The target is acyl carrier protein from Falseniella ignava: MNENSETYTVVRDMIVERFGVEEEKVAPSMTFDDLGADSLDVVELVMDIEDRFDIQFDDDRIGELNNIADAIDYIEELKGA

The starting antibody Fv, numbered sequentially along its heavy (H:) and light (L:) chains, is: VH: QVQLVQSGAEVKKPGSSVKVSCKASGGSFKNSAVSWVRQAPGQGLEWMGWIIPIKGETNYAQKFQGRVIITADESSNTAYMELNSLKSEDTAVYYCAKSARWRFPGISRPSPIVFLIWGQGTMVTVSS VL: DIVLTQTPLSLPVSLGDQASISCRSSQSLLDSDGDNVLHWYLQKPGQSPKLLIYKASRRFSGVPDRFSGSGSGTDFTLKISRVEAEDLGVYFCSQSLEPPPITFGAGTKLELK

This is the structural model for those sequences.
């Protein structure tokens, strides 16, 4: 995962907007618990990502994501498809 | 993406039972709470109960305790609501509704039950 | 059981009007995490309910920004800044504070004058 990537930058900005965290505090190793997210917050974020990147996450794969880096890697996988 | 499709309308006599199905398509509800909510003609919404399929856990509103049975069949991706000892006041549209995914790895905070996706509703008419 | 009282029960409007709907709870809906566990649904004529606002103020995905929710504890408000024809229907507030049961307000019918 490249933290200077366009994908990372877009997702970071989404996280800043949704969770009200400082941009410089967002890091690839952050978990959803670090953000104070619950399951509903994650569903909403996933829906935003799907719309922005014109992709569709597999429900079982979403459950396997542990941090922002995992999410970015999965987005890049789907974009390459 | 996920859609909930319910079984068709039913006409029942007092004292009988009804079993309404709710099939998920385009996704799974095994990791979600599935609720049943009814709406009598011209009335508001009334929560009946839920099931969390992966845990096999149910919770019923006190009004329906002893009369309602909510089940799920993970292999067919279908939830069911059975209401026994029907009365005329049970005439209503019965909805199934799916909440957010109950559990994600790395999330310790529980989320409240919010009805994200609703079935189309099933009219059950109870008359003599 | 937690009682939710909606006012008004009927709200006649003209298209383009601002609309405001109140939901009052018989007890605080603030949970131990600091969230107000109060949600808003719209049921359009002949349709199932749909989620608009969750946790008092958070718009669900795909809901236009003309919808906003506010309030805390026992008093909550849903506002529509400019009513459109697609907004007509019955609005329900609902609480899902633990423990169950989940309860709903009686509904507010948004209708044309």
């Amino acid at each position: 995962m490249n933290e200077n990537s366009e994908t990372y930058t877009v997702v970071r900005d989404m996280i800043v907007e949704r969770f009200g965290v400082e941009e410089e505090k967002v890091a690839p190793s952050m978990t959803f618990d670090d953000l104070g997210a619950d399951s509903l917050d994650v569903v909403e974020l996933v829906m935003d990502i799907e719309d922005r990147f014109d992709i569709q996450f597999d429900d079982d794969r979403i459950g396997e994501l542990n941090n922002i880096a995992d999410a970015i890697d999965y987005i890049e996988e789907l974009k390459g498809a | 993406q996920v859609q909930l499709v319910q079984s068709g309308a039913e006409v029942k006599k007092p004292g009988s039972s009804v079993k309404v199905s709710c099939k998920a398509s385009g996704g799974s509800f095994k990791n979600s709470a599935v609720s049943w909510v009814r709406q009598a003609p011209g009335q508001g919404l009334e929560w009946m109960g839920w099931i969390i399929p992966i845990k096999g856990e149910t919770n019923y509103a006190q009004k329906f305790q002893g009369r309602v049975i909510i089940t799920a069949d993970e292999s067919s991706n279908t939830a069911y609501m059975e209401l026994n000892s029907l009365k005329s006041e049970d005439t209503a549209v019965y909805y199934c509704a799916k909440s957010a995914r109950w559990r994600f790895p790395g999330i310790s905070r529980p989320s409240p039950i919010v009805f994200l996706i609703w079935g189309q509703g099933t009219m059950v008419t109870v008359s003599s | 059981d937690i009682v939710l009282t909606q006012t008004p029960l009927s709200l006649p409007v003209s298209l383009g009007d601002q609309a405001s709907i109140s939901c009052r709870s018989s007890q605080s809906l603030l949970d131990s995490d600091g969230d107000n566990v109060l949600h808003w649904y719209l049921q359009k004529p002949g349709q199932s309910p749909k989620l608009l606002i969750y946790k008092a103020s958070r718009r669900f995905s795909g809901v236009p920004d003309r919808f906003s929710g506010s309030g805390s504890g026992t008093d909550f408000t849903l506002k529509i800044s400019r009513v459109e024809a697609e907004d007509l229907g019955v609005y329900f507030c609902s609480q899902s504070l633990e423990p169950p049961p989940i309860t709903f307000g009686a509904g507010t019918k948004l209708e044309l004058k």

All structures and binding effects described here are computed predictions, not measurements.

Design 1 makes H:Phe104→Leu in CDR-H3 and L:Phe60→Leu in CDR-L2. The starting Fv has no reliable pose, so neither phenylalanine has known contacts. The pair is predicted to be strongly advantageous, and this design becomes the reference. H:Leu104 packs against the target's Ser39, Val42 and Val43, with a backbone hydrogen bond to Ser39, while L:Leu60 rests on target Glu44. Leucine plausibly suits the valine patch, but neither change can be credited alone.

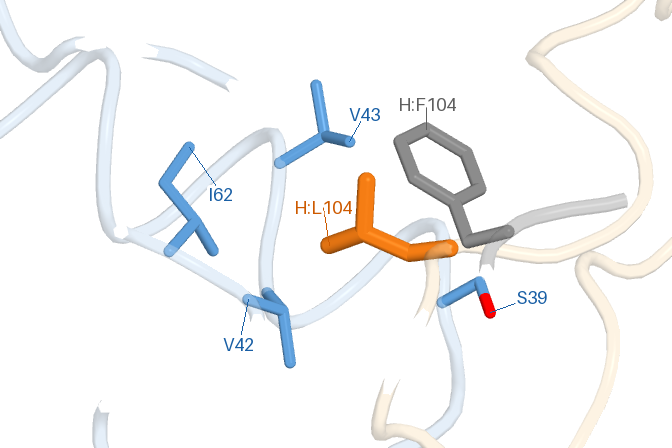
H:Phe104→Leu beside Ser39, Val42, Val43 and Ile62, with the old side chain overlaid in gray, the new one orange and target residues blue. These views use one predicted model apiece and draw its polar contacts as dashes; the text counts only contacts that most of the models share.

Design 2 tries L:Tyr54→Val. This framework tyrosine hydrogen-bonds to target Arg18 and Asp41 and packs against Leu40, Asp41 and Glu44. The change is predicted to be damaging. Valine retains only Leu40, probably because it lacks the reach and hydroxyl needed for the polar partners.

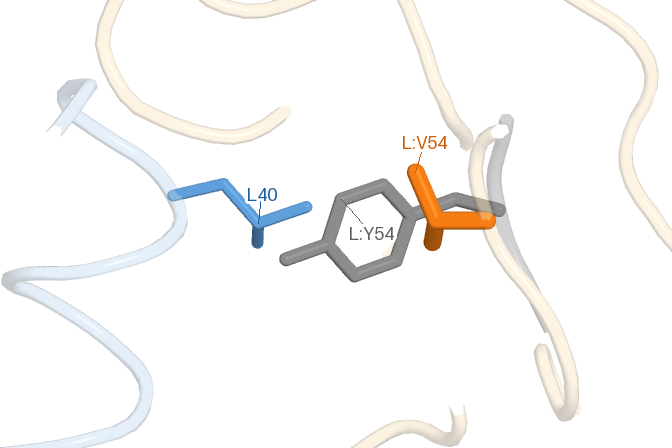
L:Tyr54→Val beside target Leu40, with the old binder overlaid on the new pose.

Design 3 carries H:Pro112→Val, replacing a CDR-H3 proline that lies against target Leu40. It is predicted to be advantageous and takes over as the reference. The backbone now hydrogen-bonds to Asp38, likely through the amide NH that proline lacks. L:Lys55 also gains a salt bridge to Asp41.

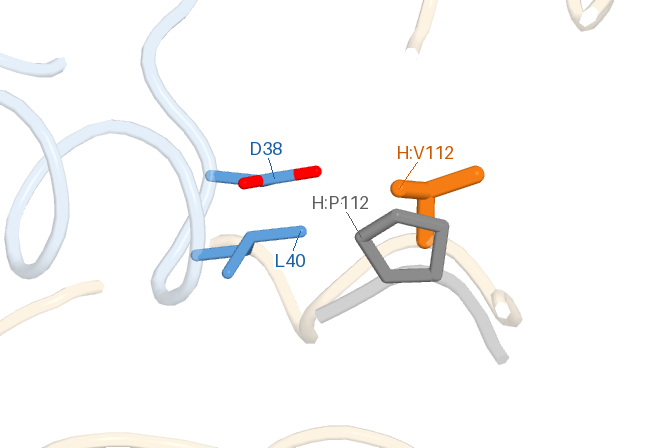
H:Pro112→Val beside target Asp38 and Leu40.

Design 4 combines H:Leu104→Phe with H:Ser111→Gln. The leucine sits on target Ser39, Val42 and Val43, and the serine packs against Leu40 and hydrogen-bonds to its backbone. Together the changes are predicted to be severely damaging. Phenylalanine reaches Ile62 but loses the backbone bond to Ser39, glutamine only grazes the target, and H:Arg109 loses its bonds to Ser39. Either change could be responsible.

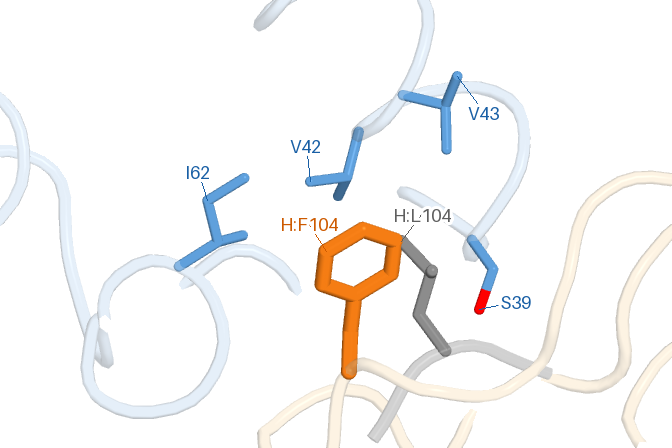
H:Leu104→Phe beside target Ser39, Val42, Val43 and Ile62.

Design 5 isolates H:Ser111→Gln, at the serine bonded to target Leu40. This too is predicted to be severely damaging. The bond disappears, as does the backbone pairing of H:Arg109 with Ser39. In this reference, a short side chain seems to let the loop sit close.

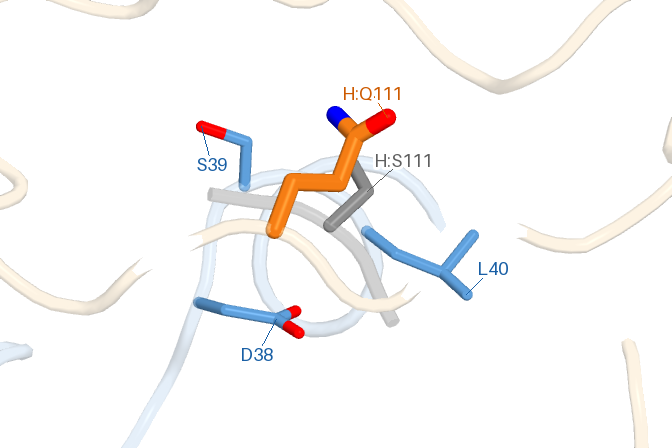
H:Ser111→Gln beside target Asp38, Ser39 and Leu40.

Design 6 introduces L:Leu60→His, where leucine only packs against target Glu44. The change is predicted to be advantageous and is carried into the new reference. Histidine keeps the packing and adds a hydrogen bond, which probably suits a carboxylate better. Elsewhere, H:Arg101 forms a salt bridge with Asp59 and H:Val114 meets Leu40, although L:Asp35 comes near the like-charged Asp38.

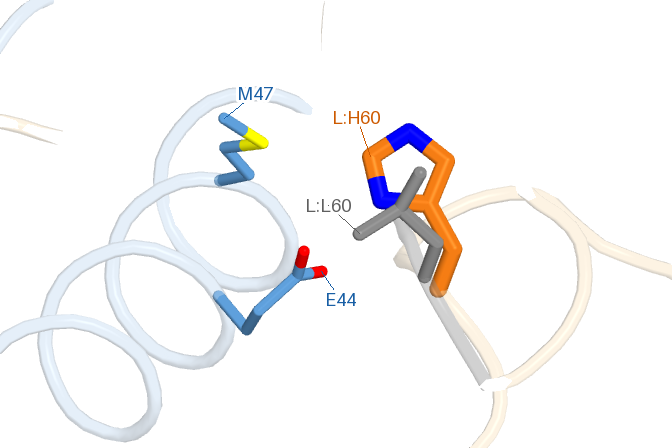
L:Leu60→His beside target Glu44 and Met47.

Design 7 pairs H:Arg103→Phe with L:His60→Leu. The arginine only brushes target Ser39, while the histidine bonds to Glu44. The result is predicted to be severely damaging. Phenylalanine remains peripheral, the Glu44 bond is gone, and CDR-H3 loses contacts with Ser39 and Val43. Undoing the histidine probably contributes, leaving the share of H:Phe103 uncertain.

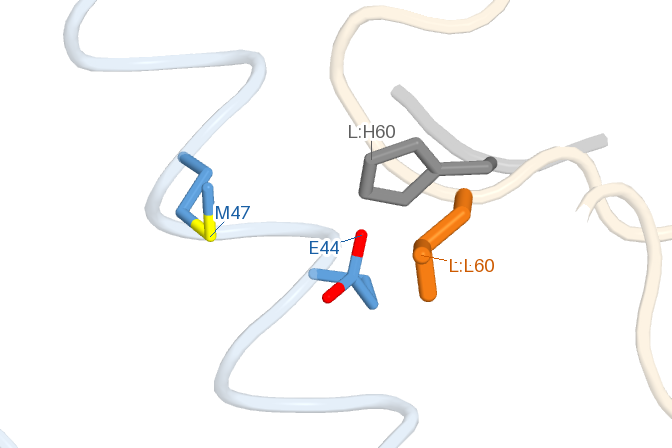
L:His60→Leu beside target Glu44 and Met47.

Design 8 applies H:Leu104→Phe and H:Ser111→Gln to the reference that now holds L:His60. As before, the leucine covers target Ser39, Val42 and Val43, and the serine bonds to Leu40. This time the pair is predicted to be tolerated, with no clear gain, so the reference stays. H:Arg109 again loses its Ser39 bonds, but glutamine packs against Ser39 and the H:Trp102 backbone bonds to it. These contacts may compensate, and the pair's effect evidently depends on its background.

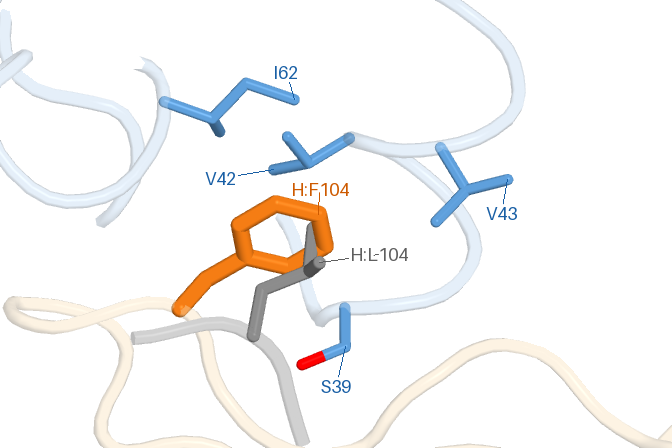
H:Leu104→Phe against target Ser39, Val42, Val43 and Ile62.

Design 9 makes H:Pro105→Leu, at a CDR-H3 proline that skims target Asp59, Ile62 and Gly63. It is predicted to be severely damaging. Leucine finds hydrophobic partners in Phe32, Val42 and Leu65, but H:Arg109 and H:Ser111 lose their bonds to Ser39 and Leu40. The proline may matter mainly for loop shape.

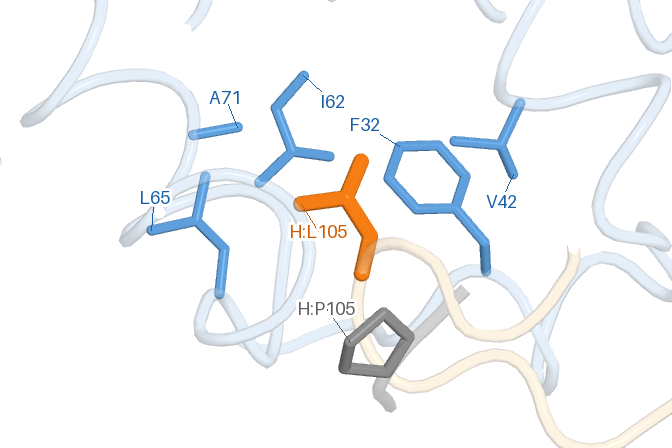
H:Pro105→Leu near target Phe32, Val42 and Leu65, with the old binder overlaid on the new pose.

In design 10, L:Lys55→Gly replaces the CDR-L2 lysine that forms salt bridges with target Asp38 and Asp41. The change is predicted to be severely damaging, and no dependable pose remains. The positive charge likely anchors the light chain on this acidic patch, though glycine may also loosen the loop.

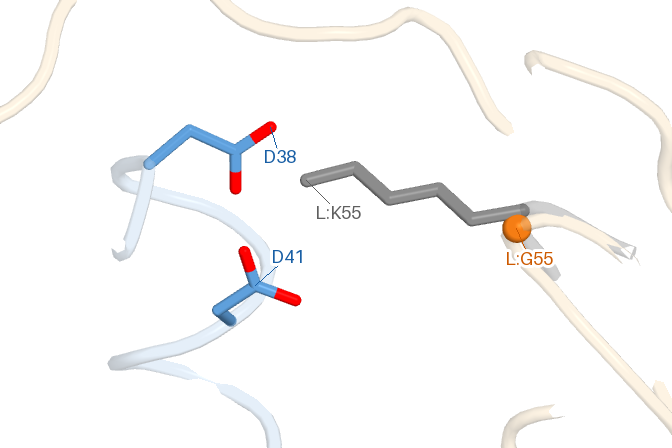
L:Lys55→Gly laid onto the reference pose, beside target Asp38 and Asp41.

Design 11 tests H:Ile107→His. This CDR-H3 isoleucine nestles among target Phe32, Asp38, Ser39 and Val42. Histidine is predicted to be severely damaging, with the complex no longer confidently modelled. A polar ring probably fits poorly against Phe32 and Val42.

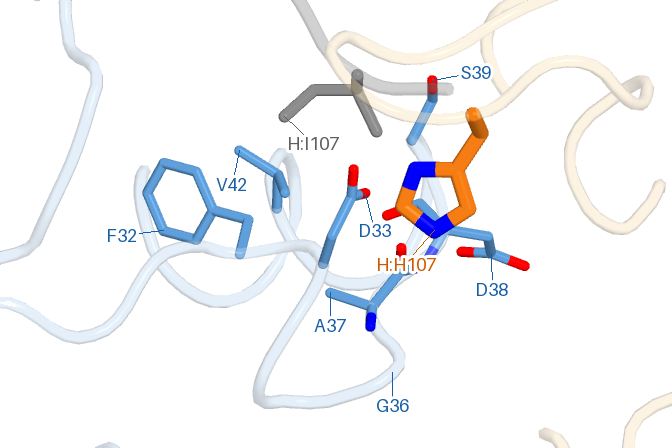
H:Ile107→His laid onto the reference pose, near target Phe32, Asp38, Ser39 and Val42.

Design 12 joins H:Ser108→Asn with L:Tyr54→Phe. The serine hydrogen-bonds to target Asp33, and the tyrosine to Arg18 and Asp41. The combination is predicted to be severely damaging. Asparagine keeps the Asp33 bond, whereas phenylalanine packs against Leu40 and Glu44 without the tyrosine's bonds. H:Arg101 also loses its salt bridge. The missing hydroxyl is the likelier cause, consistent with design 2, but it is not isolated here.

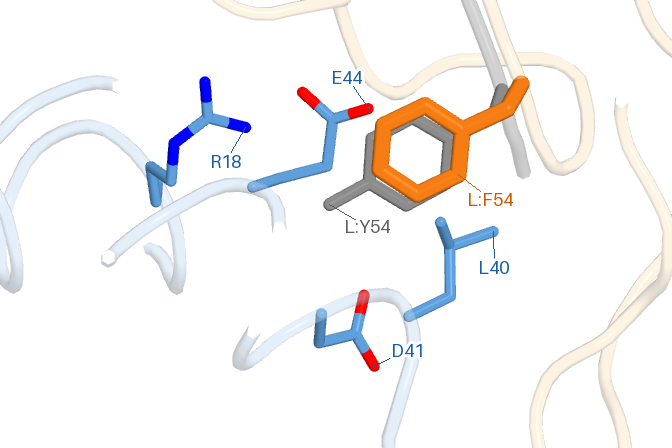
L:Tyr54→Phe beside target Arg18, Leu40, Asp41 and Glu44.

Design 13 makes H:Ile107→Arg, at the isoleucine lodged against target Phe32 and Val42. It is predicted to be severely damaging and yields no trustworthy pose. Even with Asp38 nearby, this site appears to prefer a compact hydrophobe to either arginine or histidine.

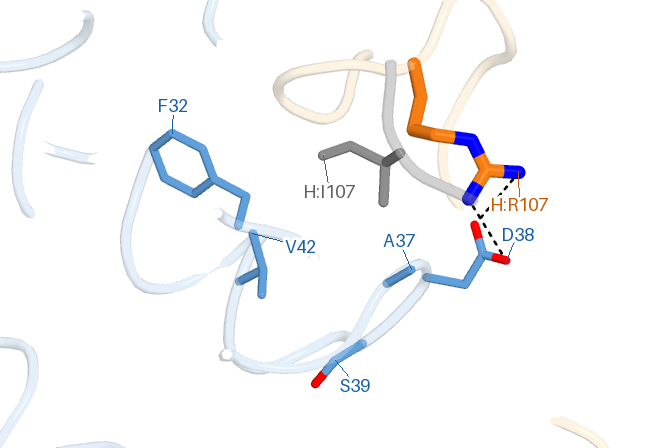
H:Ile107→Arg near target Phe32, Asp38, Ser39 and Val42.

Design 14 uses H:Pro105→Ala, where proline lightly contacts target Asp59, Ile62 and Gly63. Alanine is predicted to be severely damaging. Its backbone bonds to that of Gly63, but H:Arg101 loses the Asp59 salt bridge and H:Leu104 leaves Val43. Since small and large replacements both fare badly, the ring's restraint on the backbone is probably what counts.

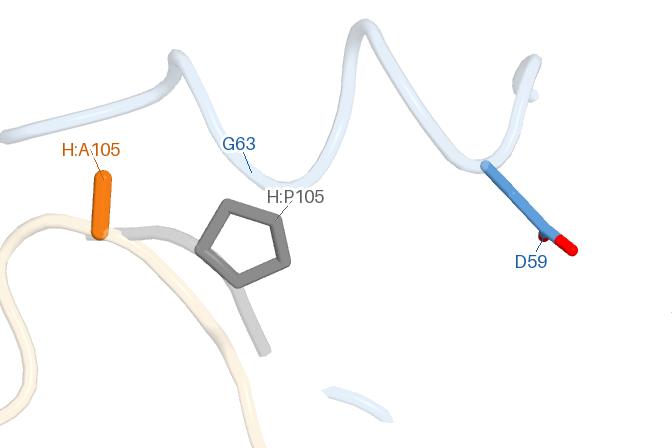
H:Pro105→Ala beside target Asp59 and Gly63.

Design 15 tries H:Leu104→Ile, at the leucine on target Ser39, Val42 and Val43. It is predicted to be tolerated, performing about as well as the reference without replacing it. Isoleucine keeps the Ser39 backbone bond and trades Val43 for Ile62, suggesting that either aliphatic shape fits.

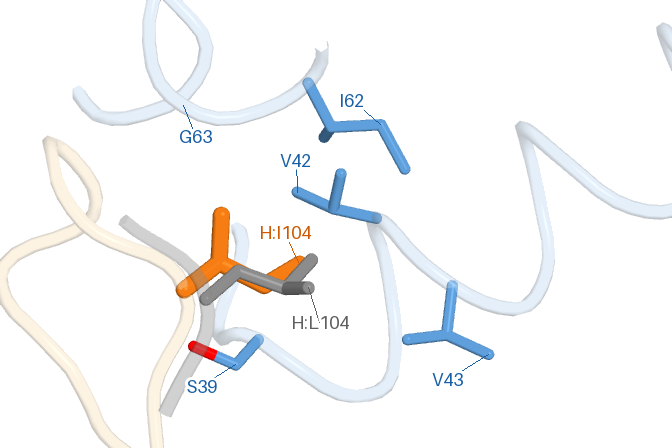
H:Leu104→Ile beside target Ser39, Val42, Val43 and Ile62.

The best overall is design 6, with H:Phe104→Leu, H:Pro112→Val and L:Phe60→His relative to the start. It has a confidently modelled interface and is predicted to be far better than the starting Fv.

Its sequence is: VH: QVQLVQSGAEVKKPGSSVKVSCKASGGSFKNSAVSWVRQAPGQGLEWMGWIIPIKGETNYAQKFQGRVIITADESSNTAYMELNSLKSEDTAVYYCAKSARWRLPGISRPSVIVFLIWGQGTMVTVSS VL: DIVLTQTPLSLPVSLGDQASISCRSSQSLLDSDGDNVLHWYLQKPGQSPKLLIYKASRRHSGVPDRFSGSGSGTDFTLKISRVEAEDLGVYFCSQSLEPPPITFGAGTKLELK

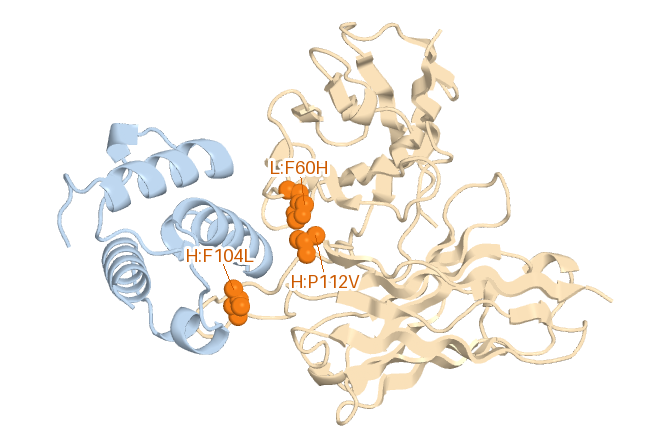
The final complex, with the target pale blue, the binder pale orange and side chains that differ from the start as orange spheres.

Against this target, the predictions favor a CDR-H3 that follows Asp38, Ser39 and Leu40 closely, hydrogen-bonding through H:Ser111 and the backbones of H:Arg109 and H:Val112. They favor leucine or isoleucine at H:104 and isoleucine at H:107 for the hydrophobic patch around target Val42, with proline kept at H:105. On the light chain, they favor donors and positive charge facing the target's acids: L:Tyr54 at Asp41, L:Lys55 at Asp38 and Asp41, and L:His60 at Glu44. They argue against removing those groups, placing polar side chains at H:107, or adding packing at the expense of the loop's hydrogen bonds. Glutamine at H:111 is risky, being tolerated only alongside H:Phe104 and L:His60.